# Fitting a helical minibinder to a Coat F domain-containing protein

The target, a Coat F domain-containing protein from Bacillaceae (possibly one domain of it): MMALNNQMKELLDMATLTYLMAKRYEYVDPQKHMYYYQLHFQYVMQLEQQYMMMGGIGSPDQYNQYPIY

The starting binder, 84 residues long: SNLDKKEAAREEFKGIIKEYLKDLLEEIKTAKHVKSKKEAKKIIKELEDALKEVDKVDVKDPKKVSKLIHIAIKLGAAVFEVLN

Co-folded model of the target and the binder:
Amino acid sequence: MMALNNQMKELLDMATLTYLMAKRYEYVDPQKHMYYYQLHFQYVMQLEQQYMMMGGIGSPDQYNQYPIY
Amino acid sequence: SNLDKKEAAREEFKGIIKEYLKDLLEEIKTAKHVKSKKEAKKIIKELEDALKEVDKVDVKDPKKVSKLIHIAIKLGAAVFEVLN
């Protein structure tokens, strides 16, 4: 329970930070933009996978896994 | 049962997001310096609204849970930018 709580909060922080970094490099450095966007997506996927695995609802691939912003 | 454990885990997941939103709200409300007082007030309102809505989220609905995750991330980004 404590490890899950810390893991989720870290994932939220990392998803937030990588989102901000991706925005900073948009129109400035396409390689850094894509790098941080891919990391952001991986952290969001991990958050959604934790929820989906807990509930057995199905993989993110069964839903449009790209988030609505 | 395993079903009861899954339901408890889903509620814990939602509760962790709620605590994250509460931590963001506390951070911006107690900040000594913000880049824009107008923007900070807007973000506080959005955080307060999100906290009211979080309790209404049906943890069995993956679209609602995904939306909650993205709201938390966007508000976290907004708080970070207004403080830095």

The site is largely helical and hydrophobic. Binder helix 1 meets target residues including Met8, Leu12 and Met54, while helix 3 extends from the target's Tyr51 to its Leu20. All structures and outcomes here are computed rather than measured, and real binding may differ.

Each variant is built on, and compared with, the template, meaning the best binder so far. Residues belong to the binder unless marked as the target's.

## Along helix 1

Phenylalanine in place of Tyr20 makes little difference to predicted binding. The ring still rests against target Leu12, but without a hydroxyl it loses its hydrogen bond to target Asp13. That bond seems to add little, and the template keeps tyrosine.

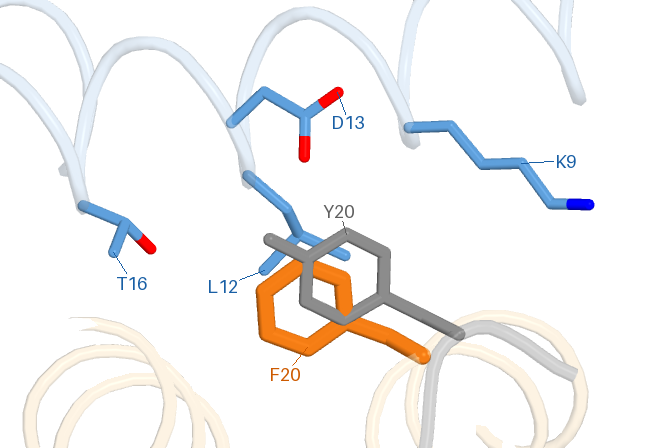
Phenylalanine (orange) in place of Tyr20 (gray), with target Lys9, Leu12, Asp13 and Thr16 in blue. These views use one predicted model apiece and draw its polar contacts as dashes; the text follows the consensus of the predictions, so the two can differ.

In this model, leucine in place of Glu12 leaves binding about the same. It retains the contact with target Met1 and also reaches target Met54, but the added hydrophobic contact brings no clear benefit. Glu12 stays.

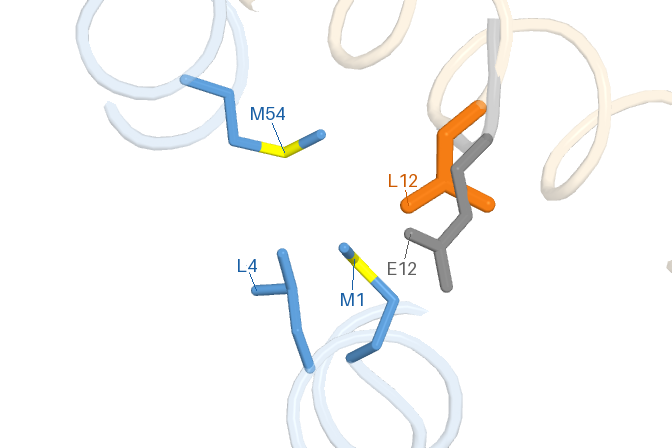
Leucine in place of Glu12, near target Met1, Leu4 and Met54.

## Along helix 3

Should leucine replace Ala72, the target is expected to be held about as tightly. Alanine only grazes target Leu12, whereas leucine settles against it, and Ile73 gains contact with target Tyr19. The bulk seems tolerated but unnecessary, and is not kept.

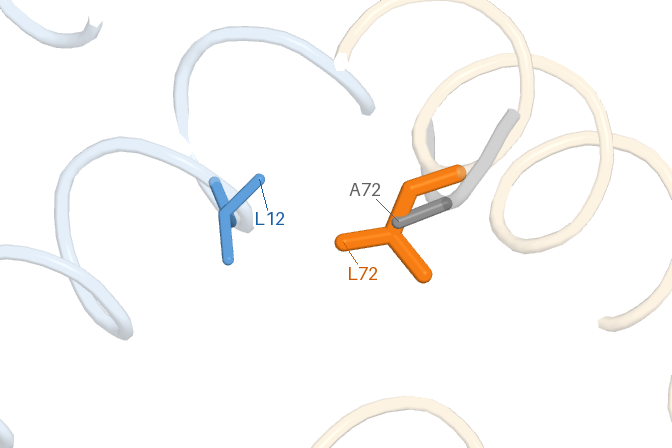
Leucine in place of Ala72, beside target Leu12.

Methionine in place of Ala77 makes predicted binding worse. Alanine sits against target Tyr19 and Leu20, while the variant cannot be placed reliably on the target. A long side chain may not fit where the helices approach closely, and alanine stays.

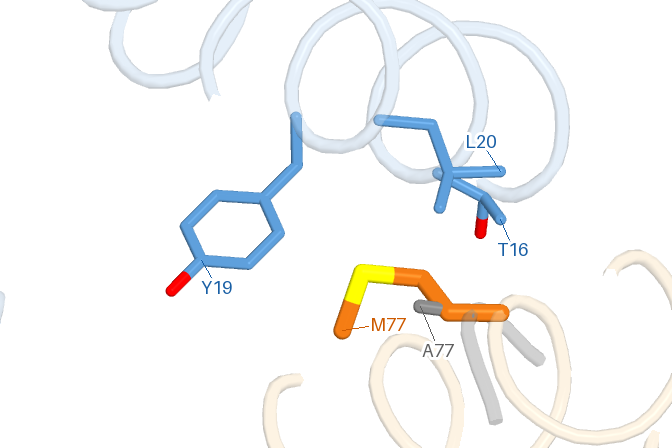
Methionine in place of Ala77, near target Thr16, Tyr19 and Leu20.

As modelled, asparagine in place of Ile73 leaves a weaker binder. Isoleucine nestles among target Ala15, Thr16 and His40; with asparagine, the binding arrangement becomes uncertain. Burying a polar amide there is probably costly, and Ile73 remains.

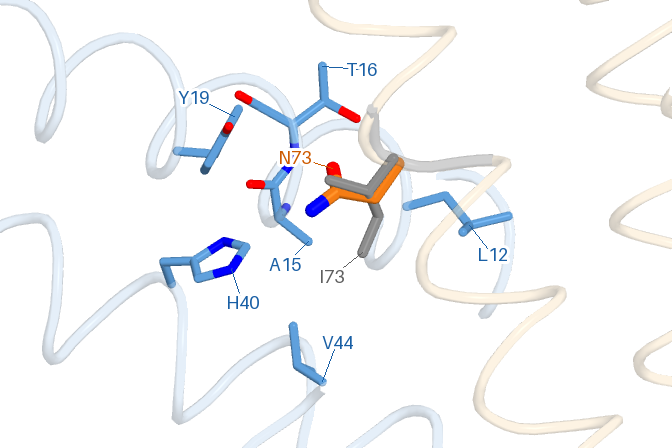
Asparagine in place of Ile73, overlaid on the template's pose, with target Ala15, Thr16 and His40.

## Around the edges of both helices

With threonine in place of Arg10 and methionine in place of Ala72, a weaker hold is expected. Arg10 lies against target Tyr51 and Gly55, hydrogen-bonding to that glycine's backbone, while Ala72 skims target Leu12. The variant has no dependable placement, and neither change can be blamed separately. Both are dropped.

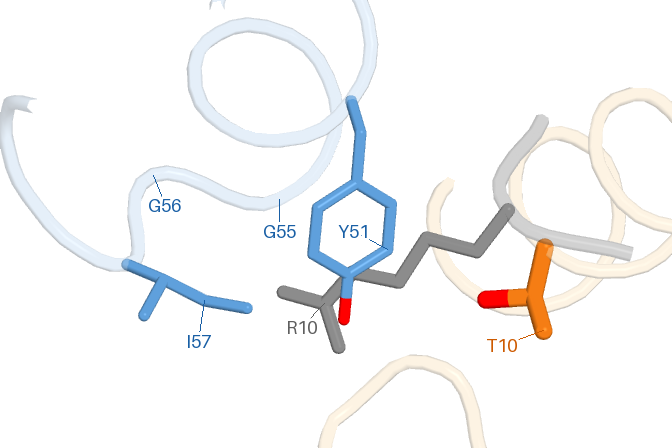
Threonine in place of Arg10, overlaid on the template's pose, with target Tyr51 and Gly55.

Leucine in place of Glu12 and histidine in place of Ser66 make predicted binding worse. In the template, Glu12 touches target Met1 and Ser66 hydrogen-bonds to target Glu48; the variant's contacts are uncertain. Since Leu12 alone is tolerated, suspicion falls on histidine, perhaps too bulky for serine's niche. Neither is kept.

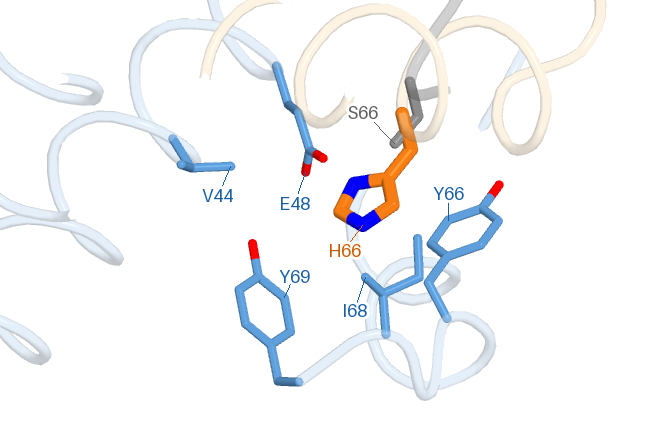
Histidine in place of Ser66, near target Val44 and Glu48.

## The central face and its charged neighbours

In this model, tryptophan in place of Tyr20 improves binding. It preserves the contact with target Leu12 and the hydrogen bond to target Asp13, and adds contact with target Lys9. Elsewhere, Pro62 meets target Tyr51. The indole plausibly helps by offering a broader surface while still donating a hydrogen bond. Trp20 enters the template.

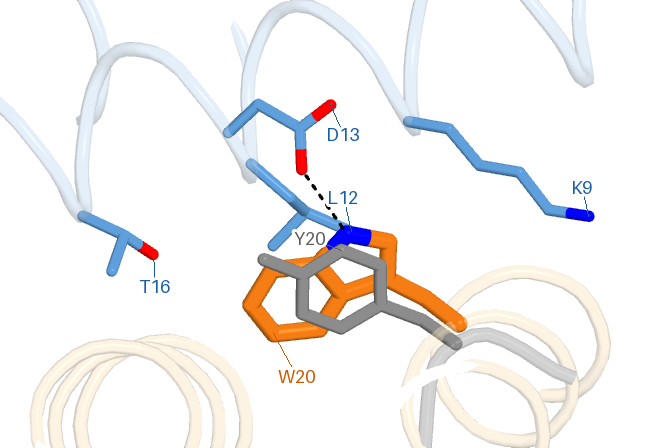
Tryptophan in place of Tyr20, with target Lys9, Leu12 and Asp13.

Should aspartate replace Phe13, the predicted hold is far weaker. Phenylalanine reaches from helix 1 to target Met8, Leu47, Gln50, Tyr51 and Met54, and aspartate keeps only the tyrosine. The binder shifts, losing Val59's backbone hydrogen bond to target Tyr51. A short, charged group probably cannot substitute for a ring in this greasy pocket. Phe13 stays.

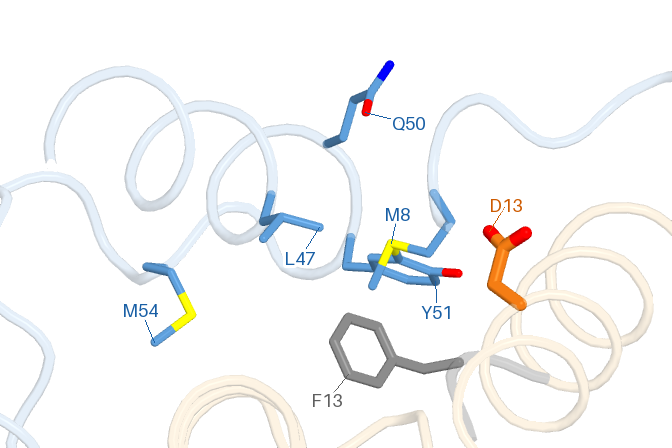
Aspartate in place of Phe13, among target Met8, Leu47, Gln50, Tyr51 and Met54.

Arginine in place of Ile69, on helix 3, makes computed binding worse. It still touches target Leu47 and forms a salt bridge with target Glu48, but the binder moves, and Phe13 loses target Leu47 and Gln50. The new charge pair apparently cannot repay the disturbed packing, and isoleucine is retained.

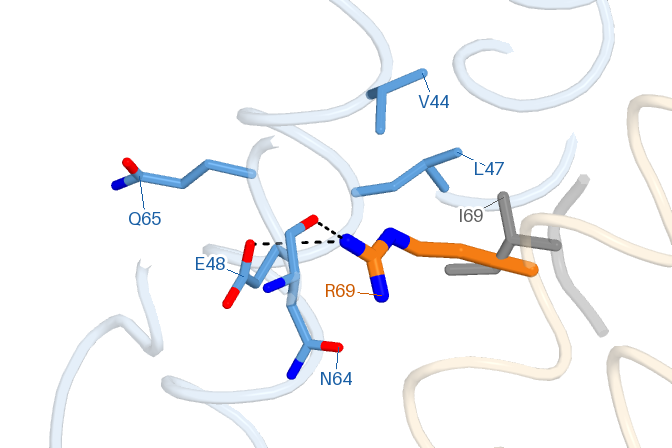
Arginine in place of Ile69, near target Val44, Leu47 and Glu48.

As modelled, valine in place of Asp23, on helix 1, weakens binding. Aspartate forms a salt bridge with target Lys9, whereas uncharged valine finds no lasting partner, and Pro62 loses target Tyr51. This charge pair appears useful, and Asp23 remains.

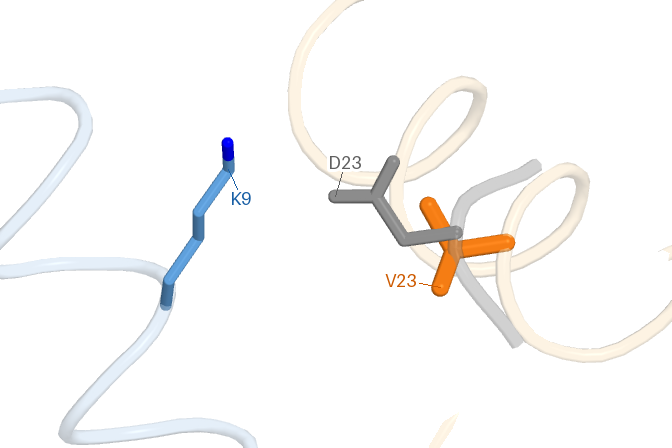
Valine in place of Asp23, beside target Lys9.

## The two ends of the interface

With lysine in place of Arg10 and aspartate in place of Glu81, a tighter hold is expected. Lysine stays against target Tyr51 and Gly55 but gives up the backbone hydrogen bond. On helix 3, Asp81 keeps target Leu20 and gains a salt bridge with target Arg24. Trp20 also reaches target Thr16, while Ala77 loses target Leu20. The bridge is a plausible explanation, though neither change is tested alone. Both join the template.

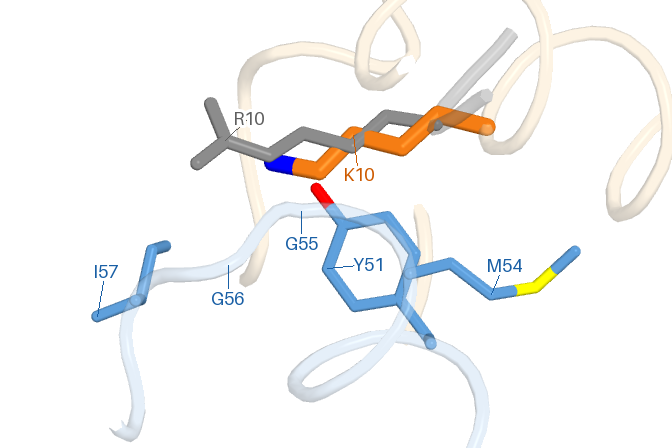
Lysine in place of Arg10, near target Tyr51 and Gly55.

Serine in place of Lys10 and glycine in place of Glu19 make little difference to predicted binding. Serine merely brushes target Tyr51, and glycine forfeits a hydrogen bond to target Asn5 and a salt bridge with target Lys9. The contacts do not explain why these losses cost so little. The template is unchanged.

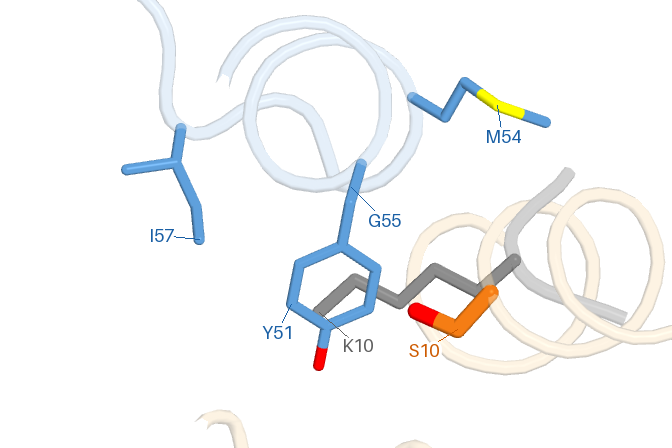
Serine in place of Lys10, near target Tyr51 and Gly55.

In this model, phenylalanine in place of Lys74 and serine in place of Phe80 leave a far weaker binder. Lys74 leans on target Tyr19, but its replacement makes no steady contact. Phe80 covers target Thr16 and Leu17, whereas serine scarcely reaches target Leu20. Losing that aromatic cover may matter, though the two effects cannot be separated. Neither change is kept.

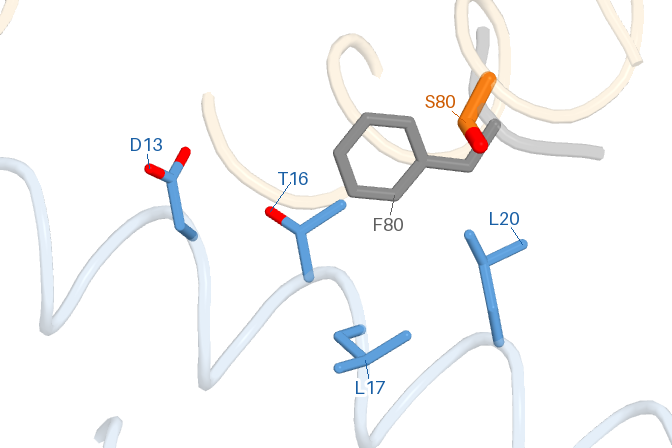
Serine in place of Phe80, with target Thr16, Leu17 and Leu20.

Should leucine replace Lys10, the target is predicted to be held more tightly. Leucine keeps target Tyr51 and Gly55 and adds target Met54 and Gly56, while Ile16 gains target Leu4. A branched hydrocarbon seems to suit this uncharged corner, where the target's helix becomes a loop. Leu10 is carried forward.

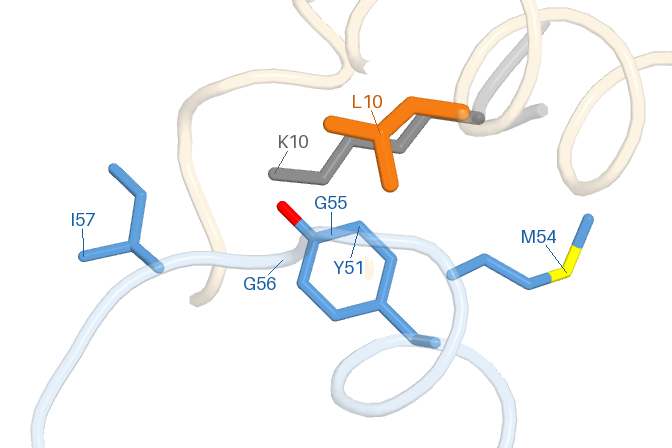
Leucine in place of Lys10, with target Tyr51, Met54, Gly55 and Gly56.

## Where helix meets helix

Leucine in place of Ile73 and tyrosine in place of Asp81 make computed binding worse. Leucine retains target Ala15 but trades target Thr16, Tyr19 and His40 for target Leu12. Tyrosine touches target Leu20 but cannot preserve the salt bridge with target Arg24. Either loss could be responsible, and both changes are dropped.

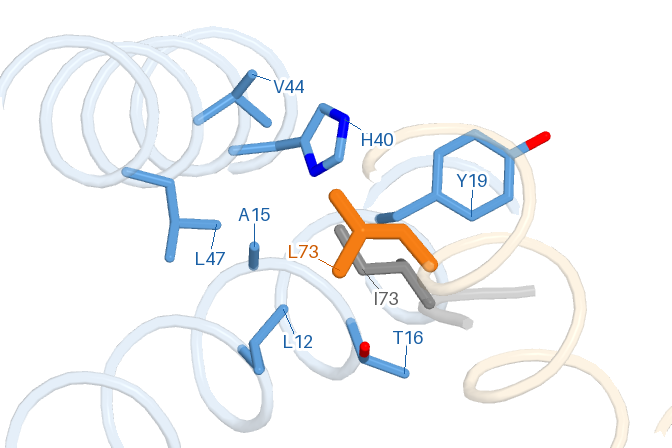
Leucine in place of Ile73, among target Leu12, Ala15, Thr16, Tyr19 and His40.

As modelled, leucine in place of Ile16, on helix 1, leaves a weaker binder. Both isomers touch target Leu4, Asn5 and Met8, but only isoleucine reaches target Lys9. This suggests that where a side chain branches matters even at equal size. Ile16 stays.

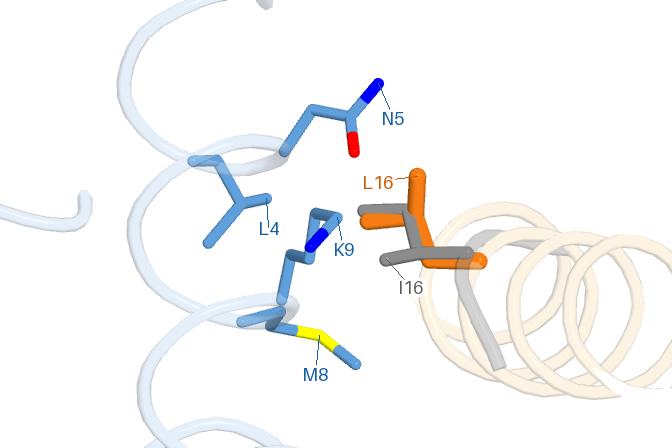
Leucine in place of Ile16, with target Leu4, Asn5, Met8 and Lys9.

With asparagine in place of Glu12, the expected hold is about the same. The shorter side chain hardly reaches target Met54, which glutamate touches in this template, and Ile16 loses target Leu4. As with leucine, position 12 seems permissive. Glutamate remains.

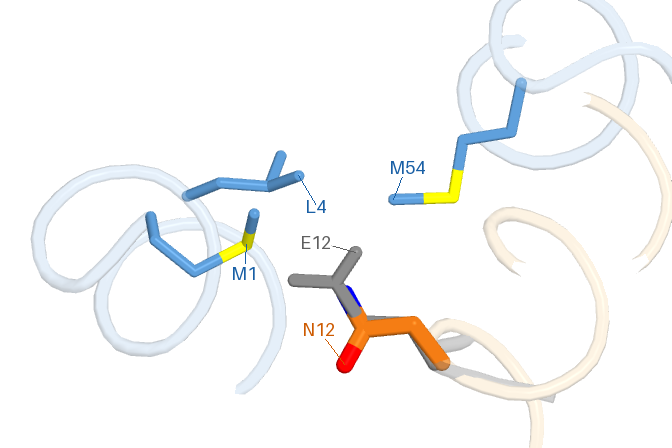
Asparagine in place of Glu12, near target Met1, Leu4 and Met54.

## The whole interface

The best design carries Leu10, Trp20 and Asp81. It is predicted to bind far better than the starting binder, with a confidently modelled interface.

Its sequence: SNLDKKEAALEEFKGIIKEWLKDLLEEIKTAKHVKSKKEAKKIIKELEDALKEVDKVDVKDPKKVSKLIHIAIKLGAAVFDVLN

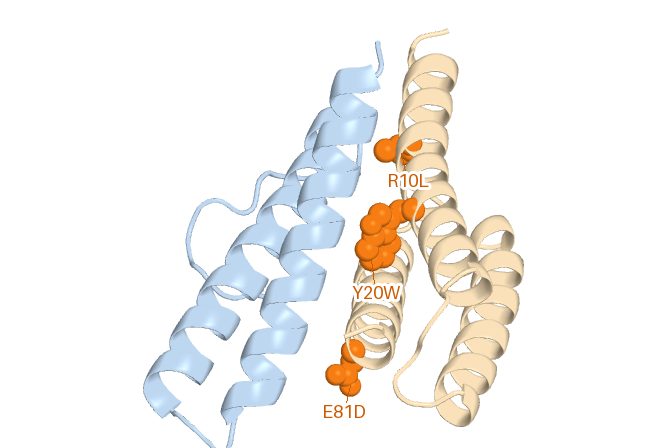
The final complex, with the target pale blue, the binder pale orange and side chains that differ from the start as orange spheres.

On helix 1, the predictions favor leucine at 10, phenylalanine at 13, isoleucine at 16 and a broad, hydrogen-bonding tryptophan at 20, with aspartate at 23 facing target Lys9. On helix 3, they favor isoleucines at 69 and 73 and a small residue at 77. Serine at 66, phenylalanine at 80 and aspartate at 81, opposite target Arg24, also look useful, though that evidence comes from paired changes.

The predictions argue against polar or charged side chains at 13, 69 and 73, extra length at 77, and removing the charge at 23. Added hydrophobic contact at 12 or 72 earns no clear gain. Overall, they favor a closely fitted hydrophobic face, bordered by acidic residues that meet the target's positive charges.